User: The target is a tetratricopeptide repeat-containing protein from Enterobacterales.

Target sequence: MPGLNPLIISKINEANNLYKDGDIDGAVKSYITILDELDEAPGGRYKSTEARLIVMSLYKIYFSREDFLLAKKWAEEAFKFDVPERATSELINLGAAHLKLGEFNEAYECFLKAYEKGNQRAFREEDPVNRHGFNRHLRVI

Starting minibinder: MEETIKMLKKMSDDEIKKYLEKLAKAAKSDPAALTELHEVVFILLLSKNSSYKDIAFQFMREHRGL

This is the structural model for those sequences.
Amino acid sequence: MPGLNPLIISKINEANNLYKDGDIDGAVKSYITILDELDEAPGGRYKSTEARLIVMSLYKIYFSREDFLLAKKWAEEAFKFDVPERATSELINLGAAHLKLGEFNEAYECFLKAYEKGNQRAFREEDPVNRHGFNRHLRVI
Amino acid sequence: MEETIKMLKKMSDDEIKKYLEKLAKAAKSDPAALTELHEVVFILLLSKNSSYKDIAFQFMREHRGL
Repeated sequence: MPGLNPLIISKINEANNLYKDGDIDGAVKSYITILDELDEAPGGRYKSTEARLIVMSLYKIYFSREDFLLAKKWAEEAFKFDVPERATSELINLGAAHLKLGEFNEAYECFLKAYEKGNQRAFREEDPVNRHGFNRHLRVI
Repeated sequence: MEETIKMLKKMSDDEIKKYLEKLAKAAKSDPAALTELHEVVFILLLSKNSSYKDIAFQFMREHRGL
């Protein structure tokens, strides 16, 4: 992927492995450490594609742990990045957090905006680009 | 929400569409109807059933601002 730093990606992969191995707290600490490093780079974290990937990973972790207030926080953080015009993940993630918190009006607006941007693509069970599908996040019932 | 899922599973697609339209009319003046409307829409979106998703998408296109 053009523009990605191999050393940072290696650290992200190590954090991903901690998560896969069940060391959730370790994975989160590693992600935060990487974000702190990226804050020191010119332009700070919001100019970093690696930081955007980490923010989305932190959202996923907190959502899967049913910590929906923190999931909402990290879903909101994703909006601070320059995102691709066609991207709908930020809206789906925030809407999902709202839904789990019982904030139904807010969830509906997020999902409606996501549909306006991406139609059925925004709500696919699997997203080939970021591996986050709508049903994968919300498939509980 | 579990009771709403059970109710929807007993309904045909046409019955679900009619129910959504009934809720949409009531929601203009009744906040409880709006809450139930959102719940039904979210259940349809969360379903693996592609016809449920299509019902939800069509409803959202036709009823912006709910």

Reply: All structures and binding effects here are model predictions, so experiments might show something different.

User: Is Phe57Leu in the binder a neutral change as far as binding goes?

Reply: No, it is predicted to be detrimental. Phe57, in binder helix 4, rests against the target's Tyr115, Gln120 and Phe123. Leucine keeps the aromatic partners but no longer reaches Gln120, and binder Met1 also loses target Ile141. The larger ring probably fills this patch better. The starting design remains the reference, on which edits are made until a mutant beats it.

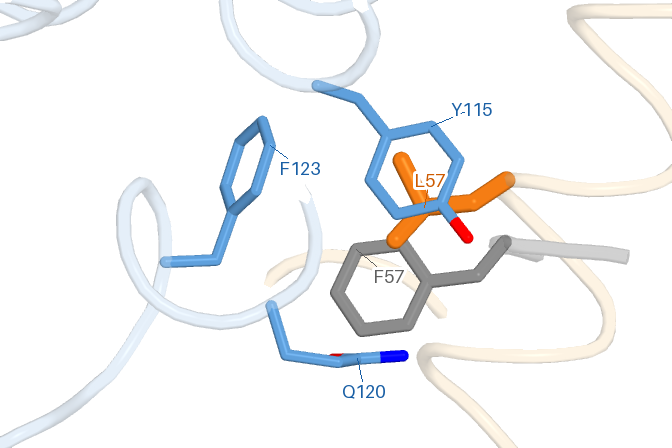
Phe57Leu beside target Tyr115, Gln120 and Phe123, with the old side chain gray, the new one orange and target residues blue. These views use one predicted model apiece and draw its polar contacts as dashes; the description keeps to bonds found in a majority of the models.

User: Is Lys48Arg with Arg64Ile likely to strengthen binding?

Reply: No, it is expected to weaken it greatly. Both sit in binder loops: Lys48 only grazes target Glu125, while Arg64 forms a salt bridge with target Glu116. Isoleucine cannot pair with that charge, but the mutant has no reliable pose and the edits' effects cannot be separated.

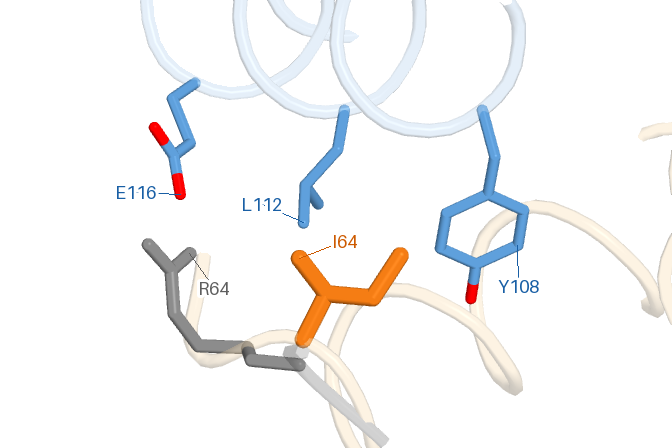
Arg64Ile laid onto the reference pose, near target Tyr108, Leu112 and Glu116.

User: Label the Ile5Phe plus Phe42Tyr mutant as gain, loss or neutral for binding.

Reply: A predicted loss. In binder helix 1, Ile5 touches target Ile141, whereas phenylalanine finds no steady partner. In helix 3, Phe42 sits among target Leu99, Phe104, Ala107, Tyr108 and Phe111. Tyrosine gives up Ala107 and adds hydrogen bonds to the backbone of Phe104 and Tyr108, while binder Leu46 trades target Leu138 for Val129. Either edit could be responsible.

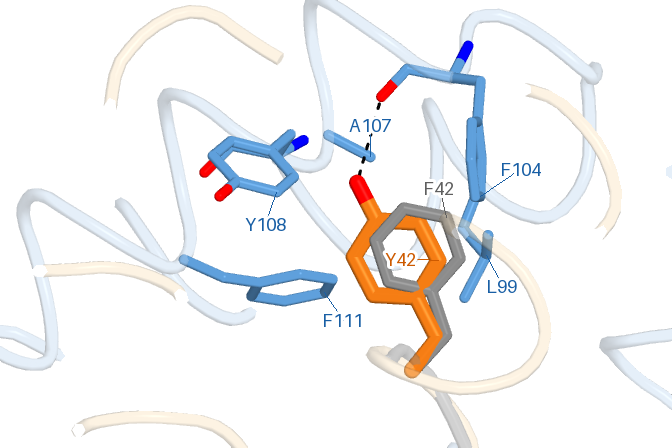
Phe42Tyr among target Leu99, Phe104, Tyr108 and Phe111, with the old binder laid onto the new pose.

User: I only have budget for mutants that improve binding. Does Leu46Met qualify?

Reply: It doesn't; predicted binding goes down. Leu46 in binder helix 3 lies against target Phe134 and Leu138. Methionine exchanges Phe134 for Phe111, and binder Met1 loses target Ile141. Branched leucine may fit this pose better than a flexible chain.

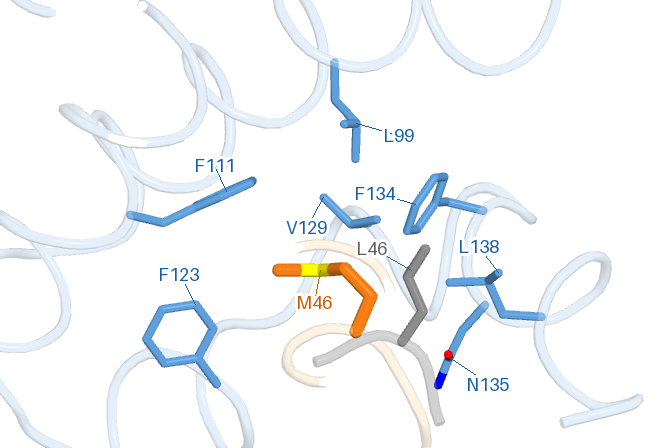
Leu46Met with target residues including Phe111, Phe134 and Leu138.

User: I'm curious whether Phe59Thr leaves the target bound more firmly than the reference does.

Reply: No, far less firmly in the predictions. Phe59 in binder helix 4 only brushes target Tyr108, so its contacts don't explain why the mutant lacks a dependable pose. The ring may support the binder's own fold, and threonine is also a poor helix former.

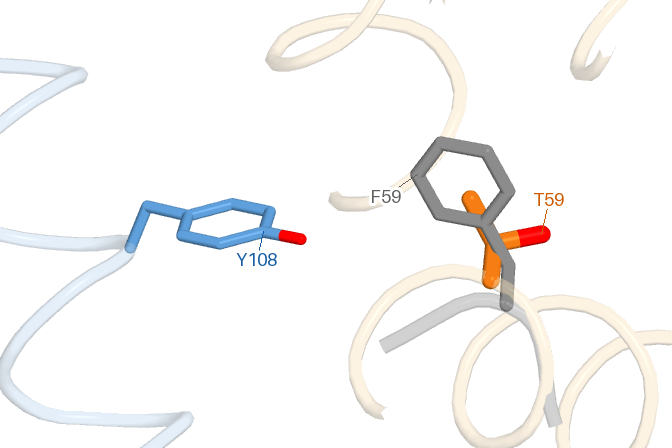
Phe59Thr laid onto the reference pose, beside target Tyr108.

User: How does Arg61Phe affect the binder's recognition of the target?

Reply: Predicted recognition suffers badly. Arg61 in binder helix 4 both leans on target Tyr115 and hydrogen-bonds to it. Phenylalanine cannot make that bond, which may be why the mutant cannot be placed with confidence.

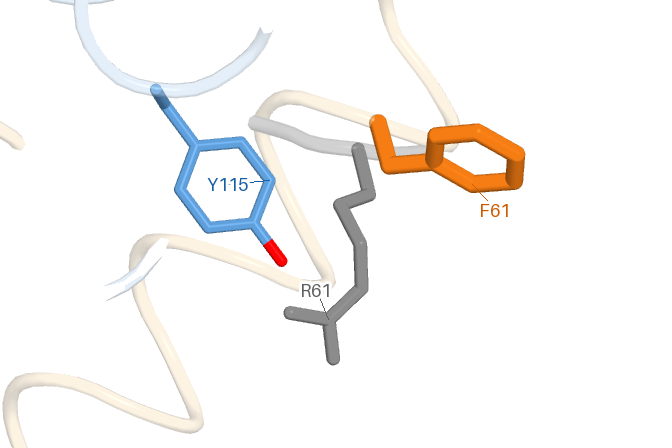
Arg61Phe beside target Tyr115.

User: Is Leu45Tyr neutral for binding?

Reply: No, it is modelled as highly detrimental. Leu45 in binder helix 3 nestles among target Phe111, Phe123 and Phe134. No trustworthy pose emerges with tyrosine, whose bulk and polar hydroxyl probably suit this oily cluster poorly.

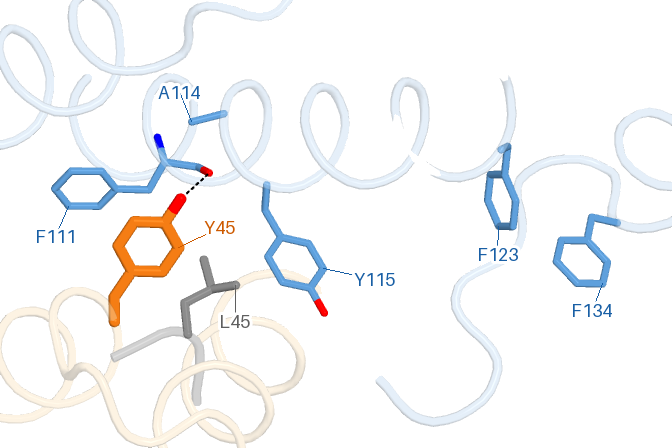
Leu45Tyr among target Phe111, Tyr115, Phe123 and Phe134.

User: Is Phe57Val likely to strengthen binding?

Reply: No, it is predicted to weaken it. The mutant's placement is uncertain, so it is unclear what survives of the ring's contacts with target Tyr115, Gln120 and Phe123. As with leucine, a smaller aliphatic side chain seems an inadequate substitute.

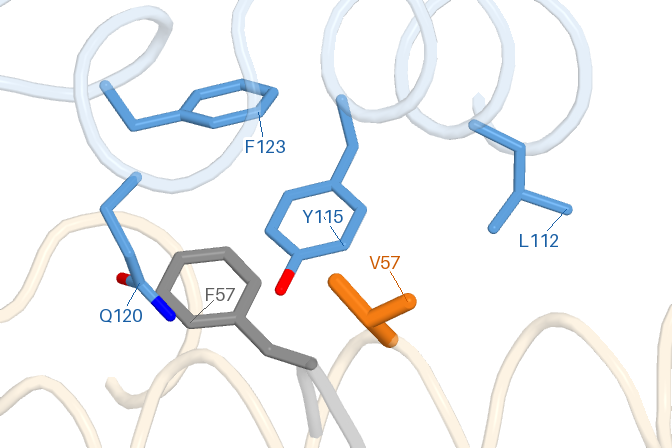
Phe57Val near target Leu112, Tyr115, Gln120 and Phe123.

User: How would you label Arg64Leu: gain, loss or neutral?

Reply: A large computed loss. Leucine removes the charge that pairs with target Glu116, and no convincing complex results. This edit stands alone, so replacing binder Arg64 is enough to do the damage, plausibly through the missing salt bridge.

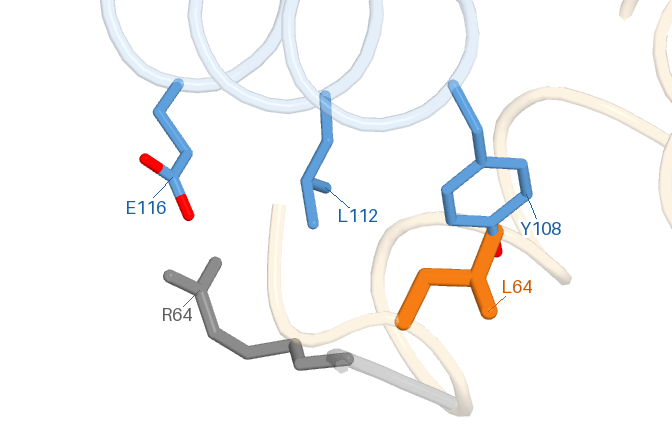
Arg64Leu laid onto the reference pose, near target Tyr108, Leu112 and Glu116.

User: Does Met60His earn a place on a budget reserved for better binders?

Reply: It doesn't; predicted binding is about flat. Met60 in binder helix 4 contacts target Tyr108, Phe111 and Leu112, while histidine keeps Tyr108 and hydrogen-bonds to Glu109. The pose shifts: binder Lys48 gains a salt bridge to target Glu125, and binder Lys53 and Phe57 reach target Phe123 and Phe111, respectively. Binder Met1 and Leu45 lose target Ile141 and Phe123, and Arg64 loses its salt bridge. These changes appear to cancel, suggesting that the bridge is dispensable in some poses.

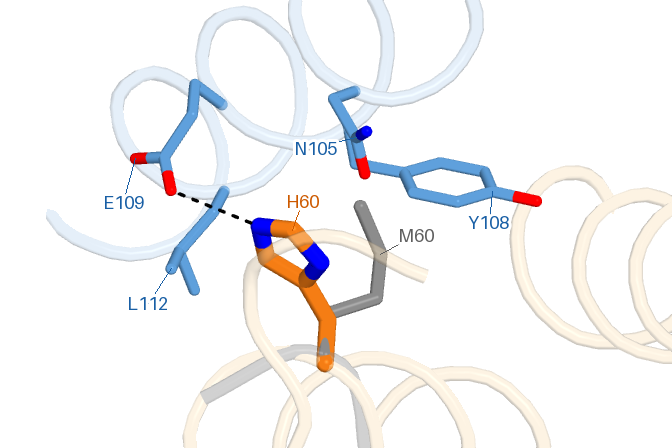
Met60His near target Tyr108, Glu109 and Leu112, with the old binder laid onto the new pose.

User: Does Lys53Asn with Arg64Tyr hold the target more firmly than the reference?

Reply: No, the modelled hold is far weaker. Lys53 in binder helix 4 hardly meets target Asn135, while tyrosine at 64 cannot form the salt bridge to target Glu116. The mutant has no reliable pose. Arg64Leu makes position 64 the likelier cause, though Lys53Asn may contribute.

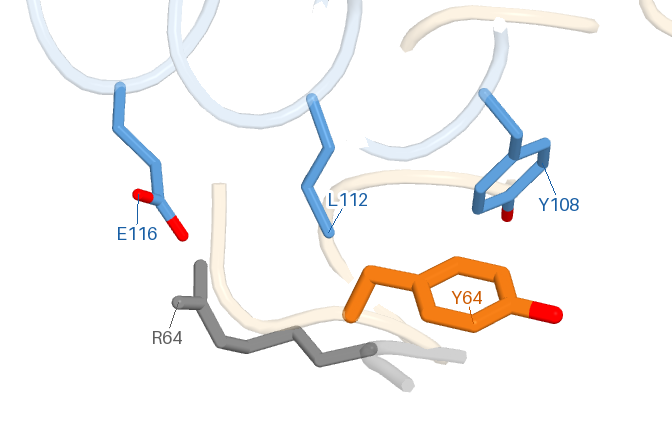
Arg64Tyr laid onto the reference pose, near target Tyr108, Leu112 and Glu116.

User: Help me understand what Ile5Val with Tyr52Leu does to recognition.

Reply: Predicted recognition improves greatly, and this mutant becomes the reference. Binder Val5 keeps the contact with target Ile141. In helix 4, Tyr52 has no steady target partner, and leucine just skims Ile141. Elsewhere, binder Lys9 gains target Ile141, binder Ile43 gains target Leu138, and binder Met1 moves from Ile141 to target Phe134. Smaller side chains may let the target's C-terminal tail settle closer, but neither edit can be credited alone.

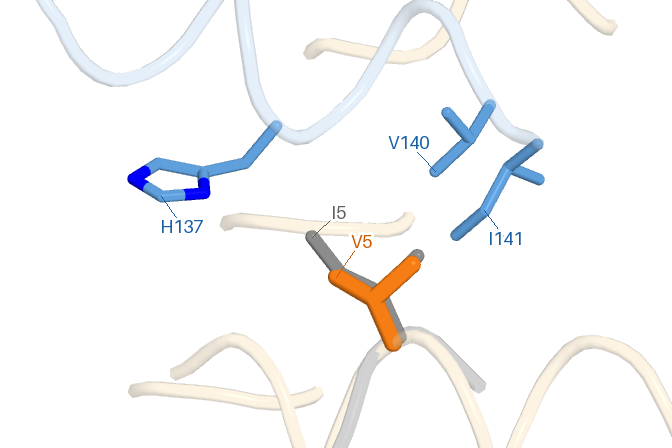
Ile5Val near target His137, Val140 and Ile141, with the old binder laid onto the new pose.

User: Is adding Ser50Ala and Leu66Arg a neutral change?

Reply: No, it is predicted to be very detrimental. Ser50 in binder helix 4 has a backbone hydrogen bond to target Gln120. Leu66, at the binder's end, has one to target Asn105 and also rests on Tyr108. The mutant's pose is unresolved. Backbone bonds need no particular side chain, so lost leucine packing or altered local shape may be the cause.

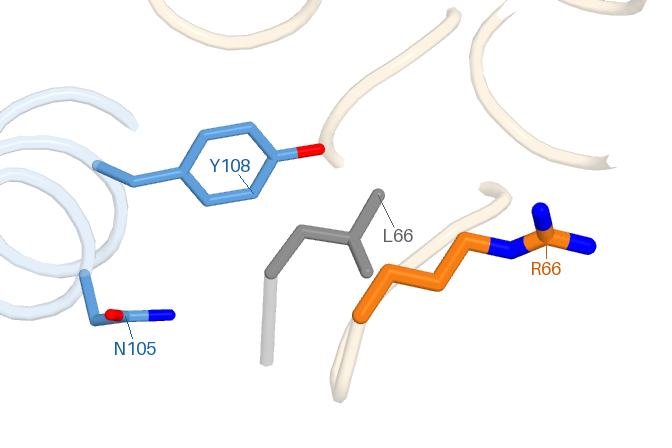
Leu66Arg laid onto the reference pose, beside target Asn105 and Tyr108.

User: Is Phe42Ala likely to strengthen binding?

Reply: Yes, predicted binding improves, and the edit joins Ile5Val and Tyr52Leu in the reference. Binder Phe42 contacts target Leu99, Phe104, Ala107, Tyr108, Phe111 and Phe134; alanine keeps only Leu99 and Phe111. The pose shifts, and binder Met1 leaves Phe134 for target Leu99, Phe104 and Val140. Binder Ile43 and Leu45 lose target Leu138 and Tyr115, respectively. Removing the ring may let the helices seat better, so a side chain with many contacts is not necessarily the best fit.

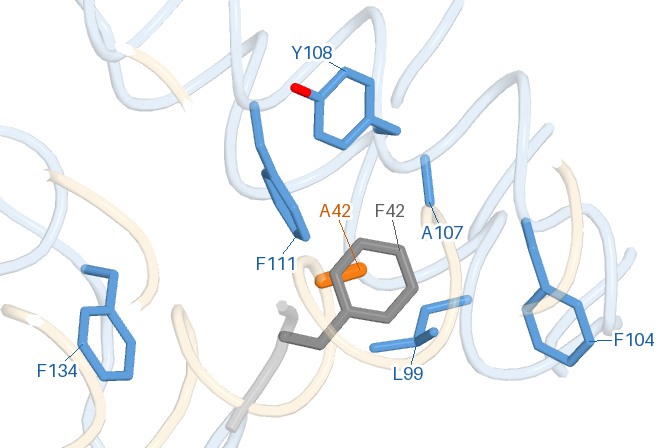
Phe42Ala among target Leu99, Phe104, Ala107, Tyr108, Phe111 and Phe134.

User: Label Thr35Met as gain, loss or neutral.

Reply: Neutral in the predictions, so the reference stays. Thr35 in binder helix 3 touches target Phe104 and hydrogen-bonds to Asn105. Methionine keeps only Phe104, while binder Ile43 and Leu46 lose target Leu99 and Ala96. The hydrogen bond seems not to be essential.

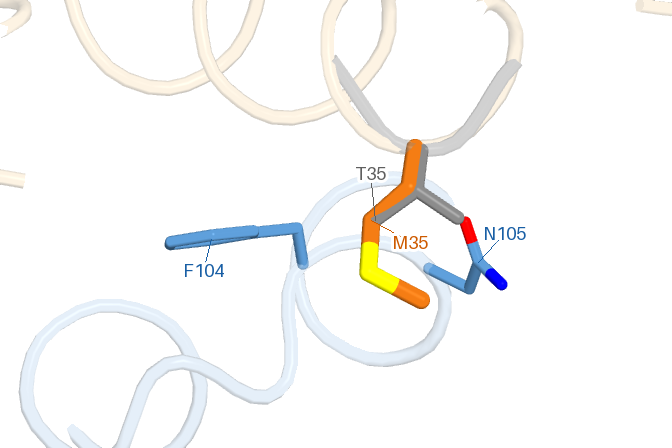
Thr35Met beside target Phe104 and Asn105.

User: If I can only pay for improvements, does Leu34Phe with Glu39Lys qualify?

Reply: It doesn't; computed binding is essentially level. In binder helix 3, phenylalanine at 34 makes fuller contact with target Asn105 than leucine does. Residue 39 lies against target Phe104 with either charge, which suggests that this contact relies on the side chain's carbon stem.

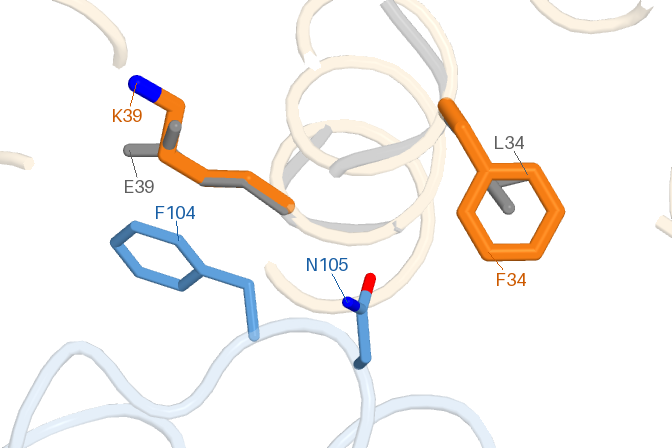
Leu34Phe and Glu39Lys beside target Phe104 and Asn105.

User: I'm curious whether Leu46Met with Ser47Val grips the target more firmly than the reference.

Reply: No, about as firmly, by prediction. Binder Leu46 now contacts target Ala96, Phe111, Phe134 and Val140, sharing a backbone hydrogen bond with Val140; methionine touches Leu99 and Phe111 instead. In the adjoining binder loop, Ser47 meets target Ile141, but valine has no steady partner. Binder Met1 and Ile43 lose target Val140, and Ile43 also loses Leu99. The contacts don't explain why this costs so little. Since Leu46Met alone harms the starting design, its effect may depend on the pose or the accompanying edit.

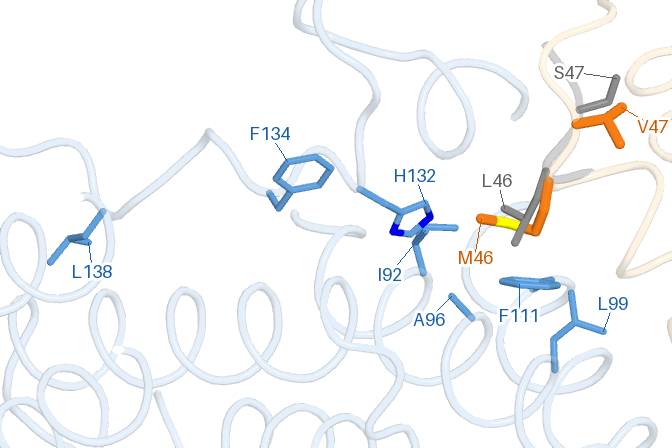
Leu46Met and Ser47Val near target Ala96, Leu99, Phe111 and Phe134.

User: Which design comes out best overall?

Reply: The one carrying Ile5Val, Phe42Ala and Tyr52Leu. It is predicted to bind far better than the start, with a confidently modelled interface.

Its sequence: MEETVKMLKKMSDDEIKKYLEKLAKAAKSDPAALTELHEVVAILLLSKNSSLKDIAFQFMREHRGL

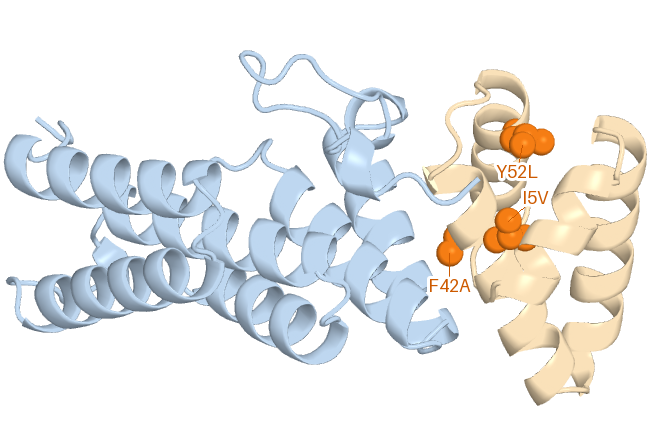
The whole final complex, with the target pale blue, the binder pale orange and side chains that differ from the start as orange spheres.

User: What does this target want from a binder?

Reply: The predictions favor hydrophobic side chains sized to fit its aromatic helical face. Binder helix 3 supplies a small Ala42 against target Leu99 and Phe111, Leu45 against Phe111 and Phe123, and His38 and Val41 against Tyr108. Helix 4 does best with aromatic Phe57 and hydrogen-bonding Arg61 at target Tyr115. The target's tail, Val140 and Ile141, is held by binder Met1, Val5, Lys9 and Ile43 and by backbone bonds from Leu46 and Lys48, with Val5 and Leu52 favored as a pair. Binder positions 34, 35, 39 and 60 tolerate the edits tried without gaining from them.

The predictions disfavor tyrosine at binder position 45, smaller aliphatic residues at 57 and phenylalanine at 61, and methionine at 46 offers no benefit. They also favor keeping Phe59, Arg64 and the Ser50 and Leu66 pair, although none is among the final design's main contacts.